# A nanobody at the strands and loops of a UPF0102 protein

The target, UPF0102 protein F6R98_01345 from Gammaproteobacteria: MKGGAARRDNAHLVSGRQAEDCALTFLEKNGLRLLDRNFLCRGGEIDLIMLDGVQLVFVEVRFRSSSRFGGAAESVDGRKQARIARAASWYMSSRRLDCPARFDVVAVSPGNEELKVDWIPDAFHGGES

The starting nanobody, numbered sequentially along its chain: QVQLQESGGGLVQAGGSLRVSCAASGRPVSSFAVAWFRQAPGKEREFLAAMTWRGRTTYGDSVRGRFTISRDYAKNSVDLQLDGLRPEDTAVYYCAAGIGGLPTWDPRYAGYWGQGTQVTVSS

Predicted structure:
Amino acid sequence: MKGGAARRDNAHLVSGRQAEDCALTFLEKNGLRLLDRNFLCRGGEIDLIMLDGVQLVFVEVRFRSSSRFGGAAESVDGRKQARIARAASWYMSSRRLDCPARFDVVAVSPGNEELKVDWIPDAFHGGES
Amino acid sequence: QVQLQESGGGLVQAGGSLRVSCAASGRPVSSFAVAWFRQAPGKEREFLAAMTWRGRTTYGDSVRGRFTISRDYAKNSVDLQLDGLRPEDTAVYYCAAGIGGLPTWDPRYAGYWGQGTQVTVSS
């Protein structure tokens, strides 16, 4: 039987996809509807693309091993924000969507019984680029 | 939150006209897209027309040239002028609010729906 570190605490290794699924479930419970996920274009990517009533929402999902670091919105730097905004612009253009965009962050971290979700609506602006 | 109320349906003779209205509350109609659909008994819901938040319009093939979508800022409504009506236009007419796509509206883009208004065209 193989022992050692590879078996121990695989939560971090599977957390990316599970954090995204957790964020999606949370947002759906809050009335948002999934339009697309894991959209990739040249120069950028978007984890979740959701409809919140009459608003198009681009969601960045962050997984943190602990909530002791700075806030999730604080950790999306300007370079990452620009890449998300570029991907959002490409997404809207390719689907011929004519609407304003909202950018949300969902931070997922360990909790007692389940993953803890911290939702920051309108976390940053897409910028005028 | 947006609430939608359709009005203006009724009975009209073939060749006649009606104006159906989608009054919105909660947000200005200039801040979201509105689409009109209809559904006749036993048929699938049909796209008729949409207007994006910027006022760009698109029409379904079956109604292009006969129906006209417009916005009324004073009433906070999006209206559909129905001209040249035929018996096959008989249906419940629904408005939906959401995000807009061109040239066609995907029903997945609707966040809110109105209750519908009946349009009946007699021969």

The target site combines nonpolar residues (Leu35, Leu51, Val54, Leu56, Leu97) with charged ones (Arg33, Arg96, Asp98), and the binder meets it mainly through CDR3. All structures and binding effects here are computed, not measured. Each variant is built on and compared with the current lead, initially the starting nanobody.

## CDR3 beside target Val54 and Arg96

Q: How do alanine in place of Gly111 and aspartate in place of Tyr112, both in CDR3, change affinity?

A: They probably lower it sharply. Ala111 settles against target Gly53 and Val54, but Asp112 loses the tyrosine's packing there. A short, charged side chain likely suits this nonpolar spot poorly.

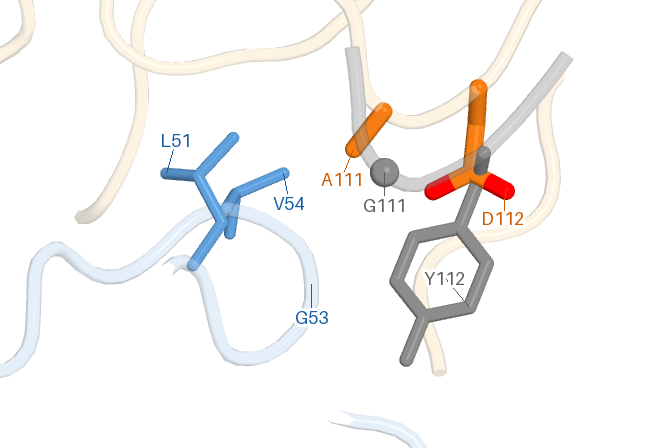
Ala111 and Asp112 near target Leu51, Gly53 and Val54, with old side chains gray, new ones orange and target residues blue. These views use one predicted model apiece and draw its polar contacts as dashes; the description keeps to bonds found in a majority of the models.

Q: Does CDR3 gain or lose affinity with glutamate in place of Pro103 and asparagine in place of Thr104?

A: It gains predicted affinity, and this variant becomes the current lead. Glu103 keeps proline's packing on target Arg96 and adds a salt bridge, the likely benefit. Neither residue at 104 makes steady contact.

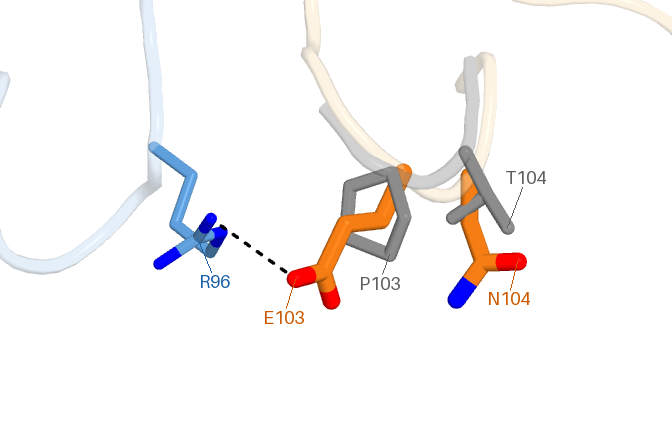
Glu103 and Asn104 with target Arg96.

Q: Will binding be worse with methionine in place of CDR1's Val34, leucine in place of Gly98 and valine in place of Ala110?

A: No, it is predicted to be about equal, so the lead stays. Position 34 remains off the interface, Leu98 only grazes target Val54, and Val110 keeps a backbone hydrogen bond to target Arg33. Binder Asn104 gains a hydrogen bond to target Arg95's backbone, while CDR2 loses some contact with target Asp98.

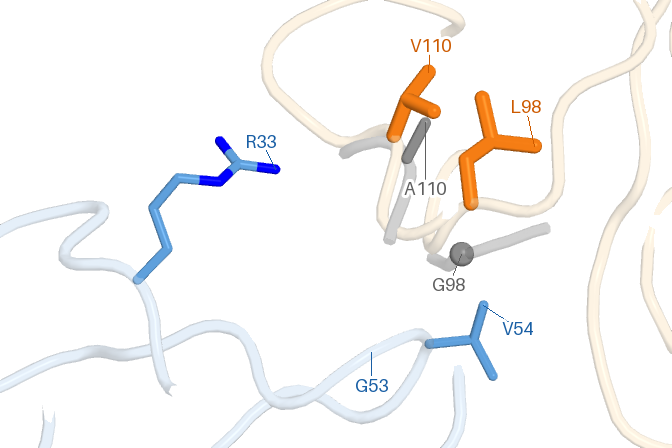
Val110 and Leu98 near target Arg33, Gly53 and Val54.

Q: How does affinity respond to leucine in place of Gly98, glutamate in place of Leu102 and valine in place of Ala110?

A: It probably rises, and all three changes enter the current lead. The Asn104 bond appears again, though Glu102 gives up leucine's packing and backbone bond with target Arg96. Comparison with the previous variant points to adding Glu102 or retaining Val34. Long-range attraction to target arginines might help, but the contacts don't settle it.

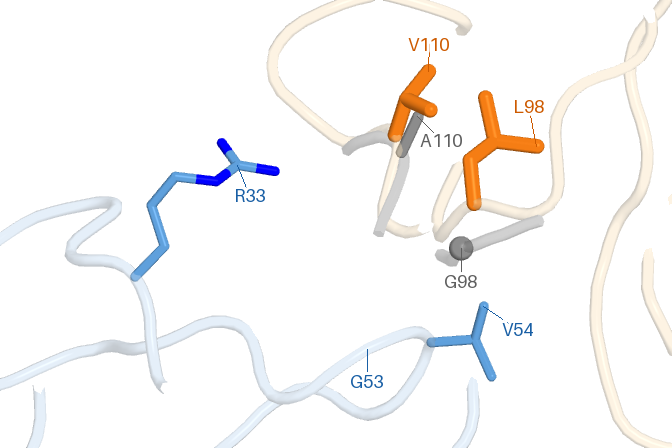
Val110 and Leu98 beside target Arg33, Gly53 and Val54.

## The binder's aromatic rings and CDR3 flank

Q: Is affinity gained or lost with tyrosine in place of Phe32, phenylalanine in place of Leu98 and threonine in place of Tyr112?

A: The prediction is a loss. Tyr32 still rests on target Val54 and Phe98 still only brushes it, but the small Thr112 loses steady contact. The backbone hydrogen bond between binder Gly100 and target Asp98 also disappears.

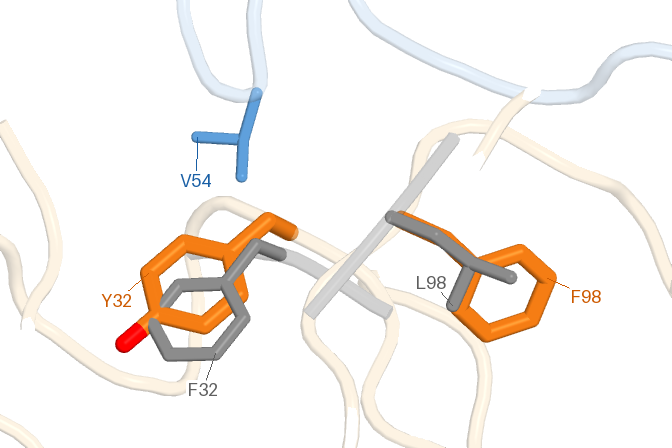
Tyr32 and Phe98 with target Val54.

Q: Will the nanobody bind worse with glutamate in place of Asn104 and tyrosine in place of Arg108?

A: Yes, far worse in the model. Glu104 trades the bond to target Arg95 for a salt bridge with Arg96. Tyr108 keeps the hydrogen bonds to target Arg33 and Leu35 and adds packing on Leu35. These contacts leave the drop unexplained.

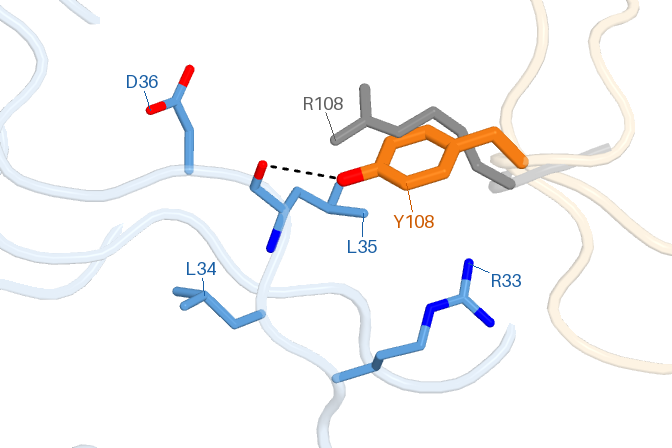
Tyr108 beside target Arg33, Leu34, Leu35 and Asp36.

Q: What do arginine in place of Phe32 and leucine in place of Gly111 do to affinity?

A: They probably cut it steeply. The complex cannot be placed reliably, so its contacts are unknown. Arginine may be too polar for phenylalanine's seat on target Val54, or leucine too bulky for glycine's space near target Leu51 and Gly53.

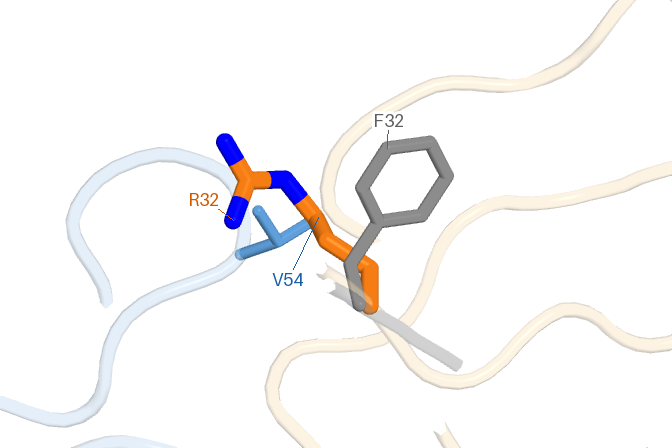
Arg32 near target Val54, with the variant overlaid on the earlier design's pose.

Q: Does the binder gain or lose with tyrosine in place of both Trp53, in CDR2, and Asn104?

A: It loses predicted affinity. Tyr53 preserves packing on target Asp98, Cys99 and Pro100 but drops tryptophan's hydrogen bonds to Asp98. Tyr104 loses the bond to target Arg95, so either change could be responsible.

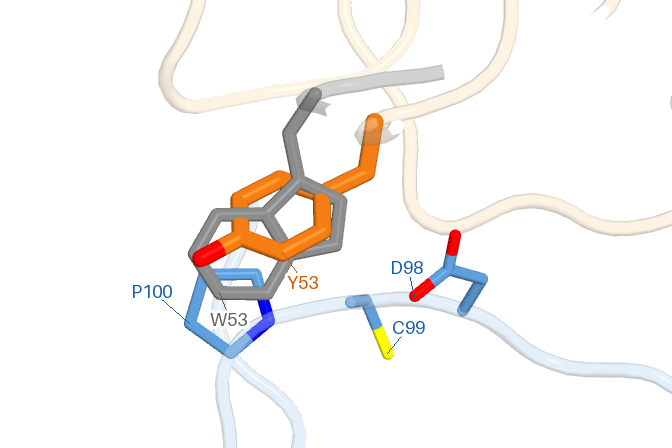
Tyr53 against target Asp98, Cys99 and Pro100.

## CDR3 and the nonpolar patch

Q: Is binding worse with proline in place of Glu103 and alanine in place of Gly111?

A: Yes, it is expected to be much worse. Proline touches target Arg96 but cannot form the salt bridge, and Ala111 makes only glancing contacts. Binder Ile99 also loses target Gln55 and Leu56 and takes over Gly100's backbone bond, suggesting a shifted loop.

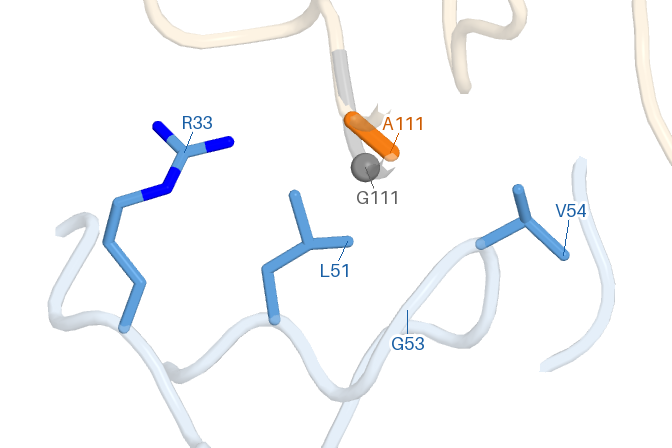
Ala111 near target Arg33, Leu51, Gly53 and Val54.

Q: How do tyrosine in place of Ile99 and isoleucine in place of Gly101 affect affinity?

A: They probably reduce it greatly. Ile99 nestles among target Leu51, Val54, Gln55, Leu56, Leu97 and Cys99, whereas tyrosine misses Gln55 and Cys99. Ile101, like glycine, hardly meets the target. Binder Gly100, Asn104 and Arg108 each lose a hydrogen bond, as though the added bulk displaces CDR3.

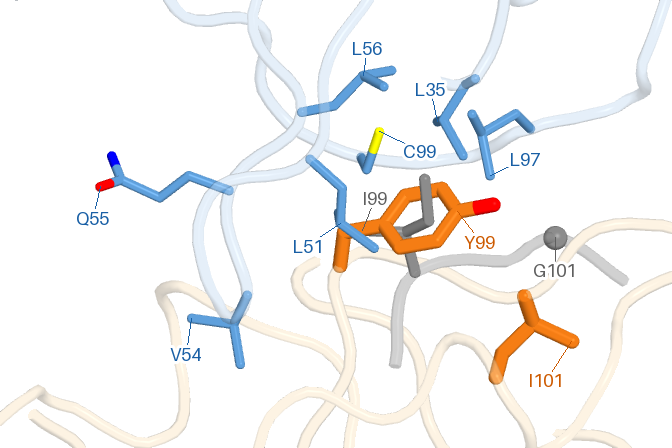
Tyr99 and Ile101 with target Leu35, Leu51, Val54, Gln55, Leu56, Leu97 and Cys99.

Q: Do asparagine in place of Gly101, isoleucine in place of Asn104 and histidine in place of Arg108 gain or lose affinity?

A: They bring a large predicted loss. Asn101 picks up the bond to target Arg95 that Ile104 cannot make. His108 packs against target Leu35 but no longer bonds to its backbone, and binder Ile99 again loses target Gln55 and Leu56.

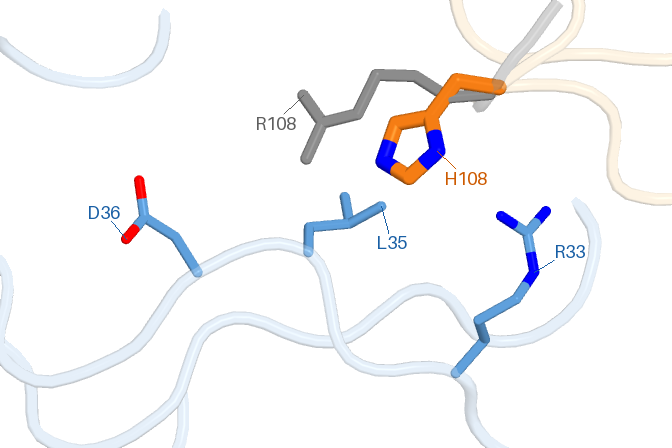
His108 beside target Arg33, Leu35 and Asp36.

Q: Will leucine in place of Phe32, valine in place of Ala97 and threonine in place of Tyr112 make binding worse?

A: Yes, far worse by prediction. Val97 gains packing on target Val54, but Leu32 and Thr112 both lose theirs, and binder Ile99's contacts shrink. One small side chain apparently cannot stand in for the rings.

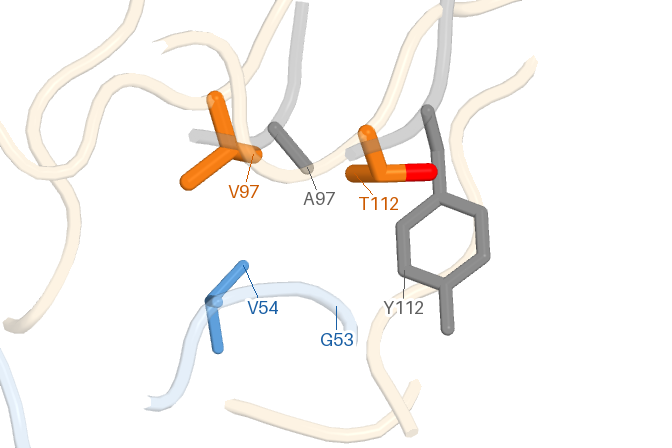
Thr112 and Val97 near target Gly53 and Val54.

## Around target Arg96 and Asp98

Q: How does affinity change with proline in place of Glu103 and threonine in place of Asn104?

A: It probably falls sharply. Restoring these starting residues removes both the salt bridge to target Arg96 and the bond to target Arg95. Binder Gly100's backbone bond goes too.

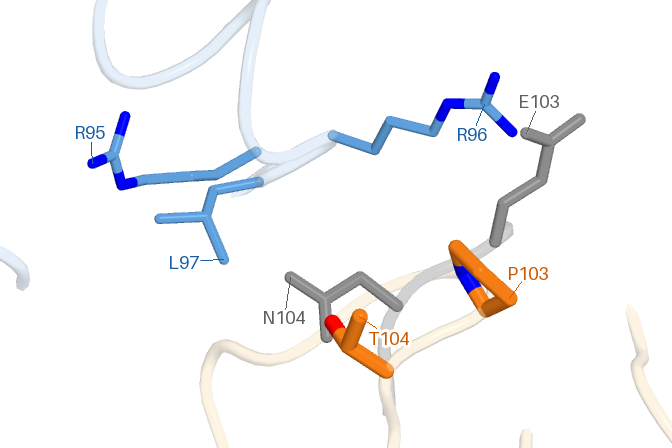
Thr104 and Pro103 near target Arg95, Arg96 and Leu97.

Q: Is there a gain or a loss with isoleucine in place of both Arg54, in CDR2, and Val110?

A: A loss of affinity is predicted. Ile54 touches target Asp98 but lacks the charge for arginine's salt bridge, a plausible cause. Ile110 retains the backbone bond to target Arg33, while binder Gly100 loses its bond to Asp98.

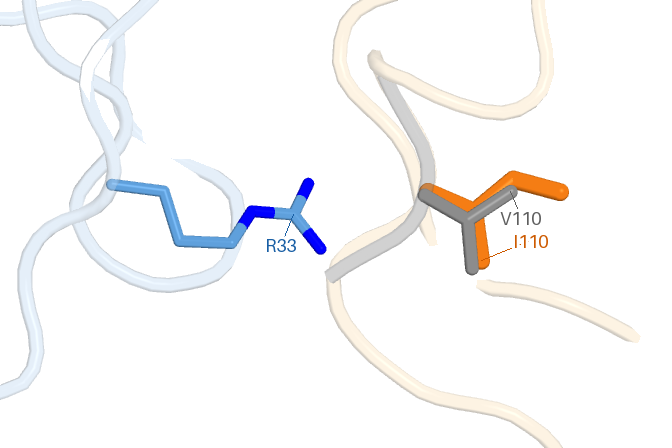
Ile110 with target Arg33.

Q: Does binding get worse with arginine in place of Leu98 and leucine in place of Glu102?

A: Yes, the model expects so. Arg98 skims target Val54 as leucine does, and Leu102 loses glutamate's faint contact with target Arg96. Binder Gly100's bond is lost, and the more positive loop may suit the target's arginines less well.

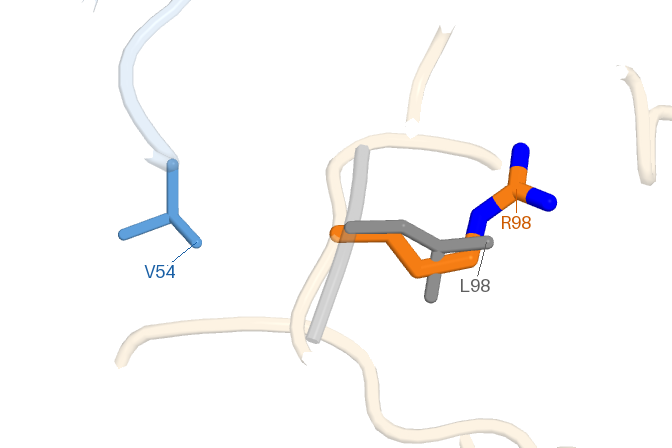
Arg98 near target Val54.

Q: What happens to affinity with glutamine in place of Glu103 and leucine in place of Tyr112?

A: It probably drops. Gln103 hydrogen-bonds to target Arg96, but being neutral cannot form a salt bridge. Leu112 loses the ring's packing on target Gly53 and Val54, so charge and shape may both matter.

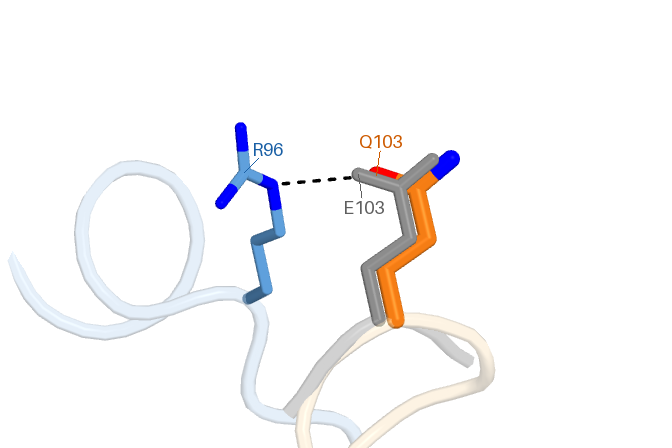
Gln103 with target Arg96.

Q: Does the binder gain or lose affinity with valine in place of CDR2's Thr58 and threonine in place of CDR3's Pro107?

A: It gains predicted affinity, and both changes are kept. Position 58 stays off the interface, Thr107 comes just within reach of target Arg33, and binder Arg54 adds packing on target Asp98. The contacts explain little, so the effect may be indirect.

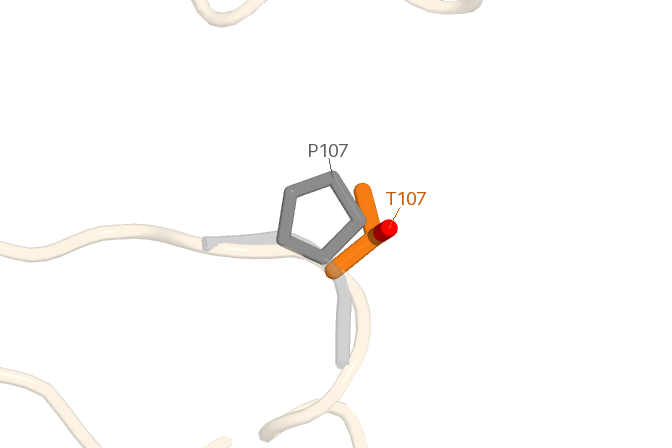
Thr107, with no target residue near enough to draw.

## What this target wants

That variant is the best overall, with a confidently modelled interface and far better predicted binding than the start. It carries Val58, Leu98, Glu102, Glu103, Asn104, Thr107 and Val110.

Its sequence: QVQLQESGGGLVQAGGSLRVSCAASGRPVSSFAVAWFRQAPGKEREFLAAMTWRGRTVYGDSVRGRFTISRDYAKNSVDLQLDGLRPEDTAVYYCAALIGGEENWDTRYVGYWGQGTQVTVSS

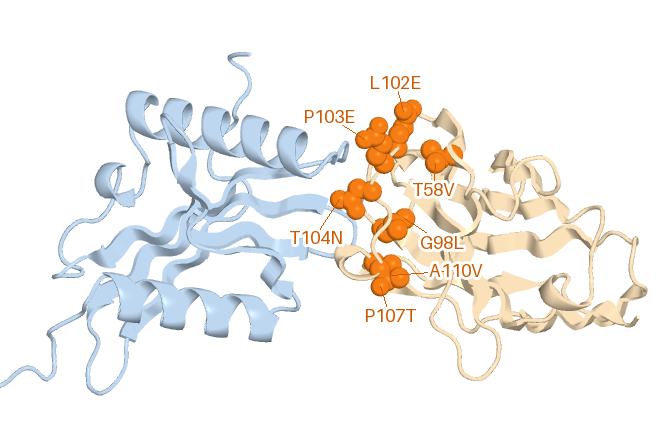
The final complex, with the target pale blue, the binder pale orange and side chains that differ from the start as orange spheres.

Changes always come in groups here, so individual preferences are inferences. The predictions favor branched, nonpolar Ile99 in the target's nonpolar patch, with aromatic Phe32 and Tyr112 on target Val54, Tyr109 on target Leu35 and Leu97, and Trp53 on target Cys99 and Pro100.

Around that core, they favor complementary charges: binder Glu103 for target Arg96 and binder Arg54 for target Asp98. Hydrogen bonds complete the fit, from binder Gly100 to target Asp98, Asn104 to target Arg95, Arg108 to target Arg33 and Leu35, and Val110 to target Arg33.

The predictions argue against shrinking the binder's rings, removing those charges, replacing Asn104 or Arg108, or adding side chains at Gly101 and Gly111.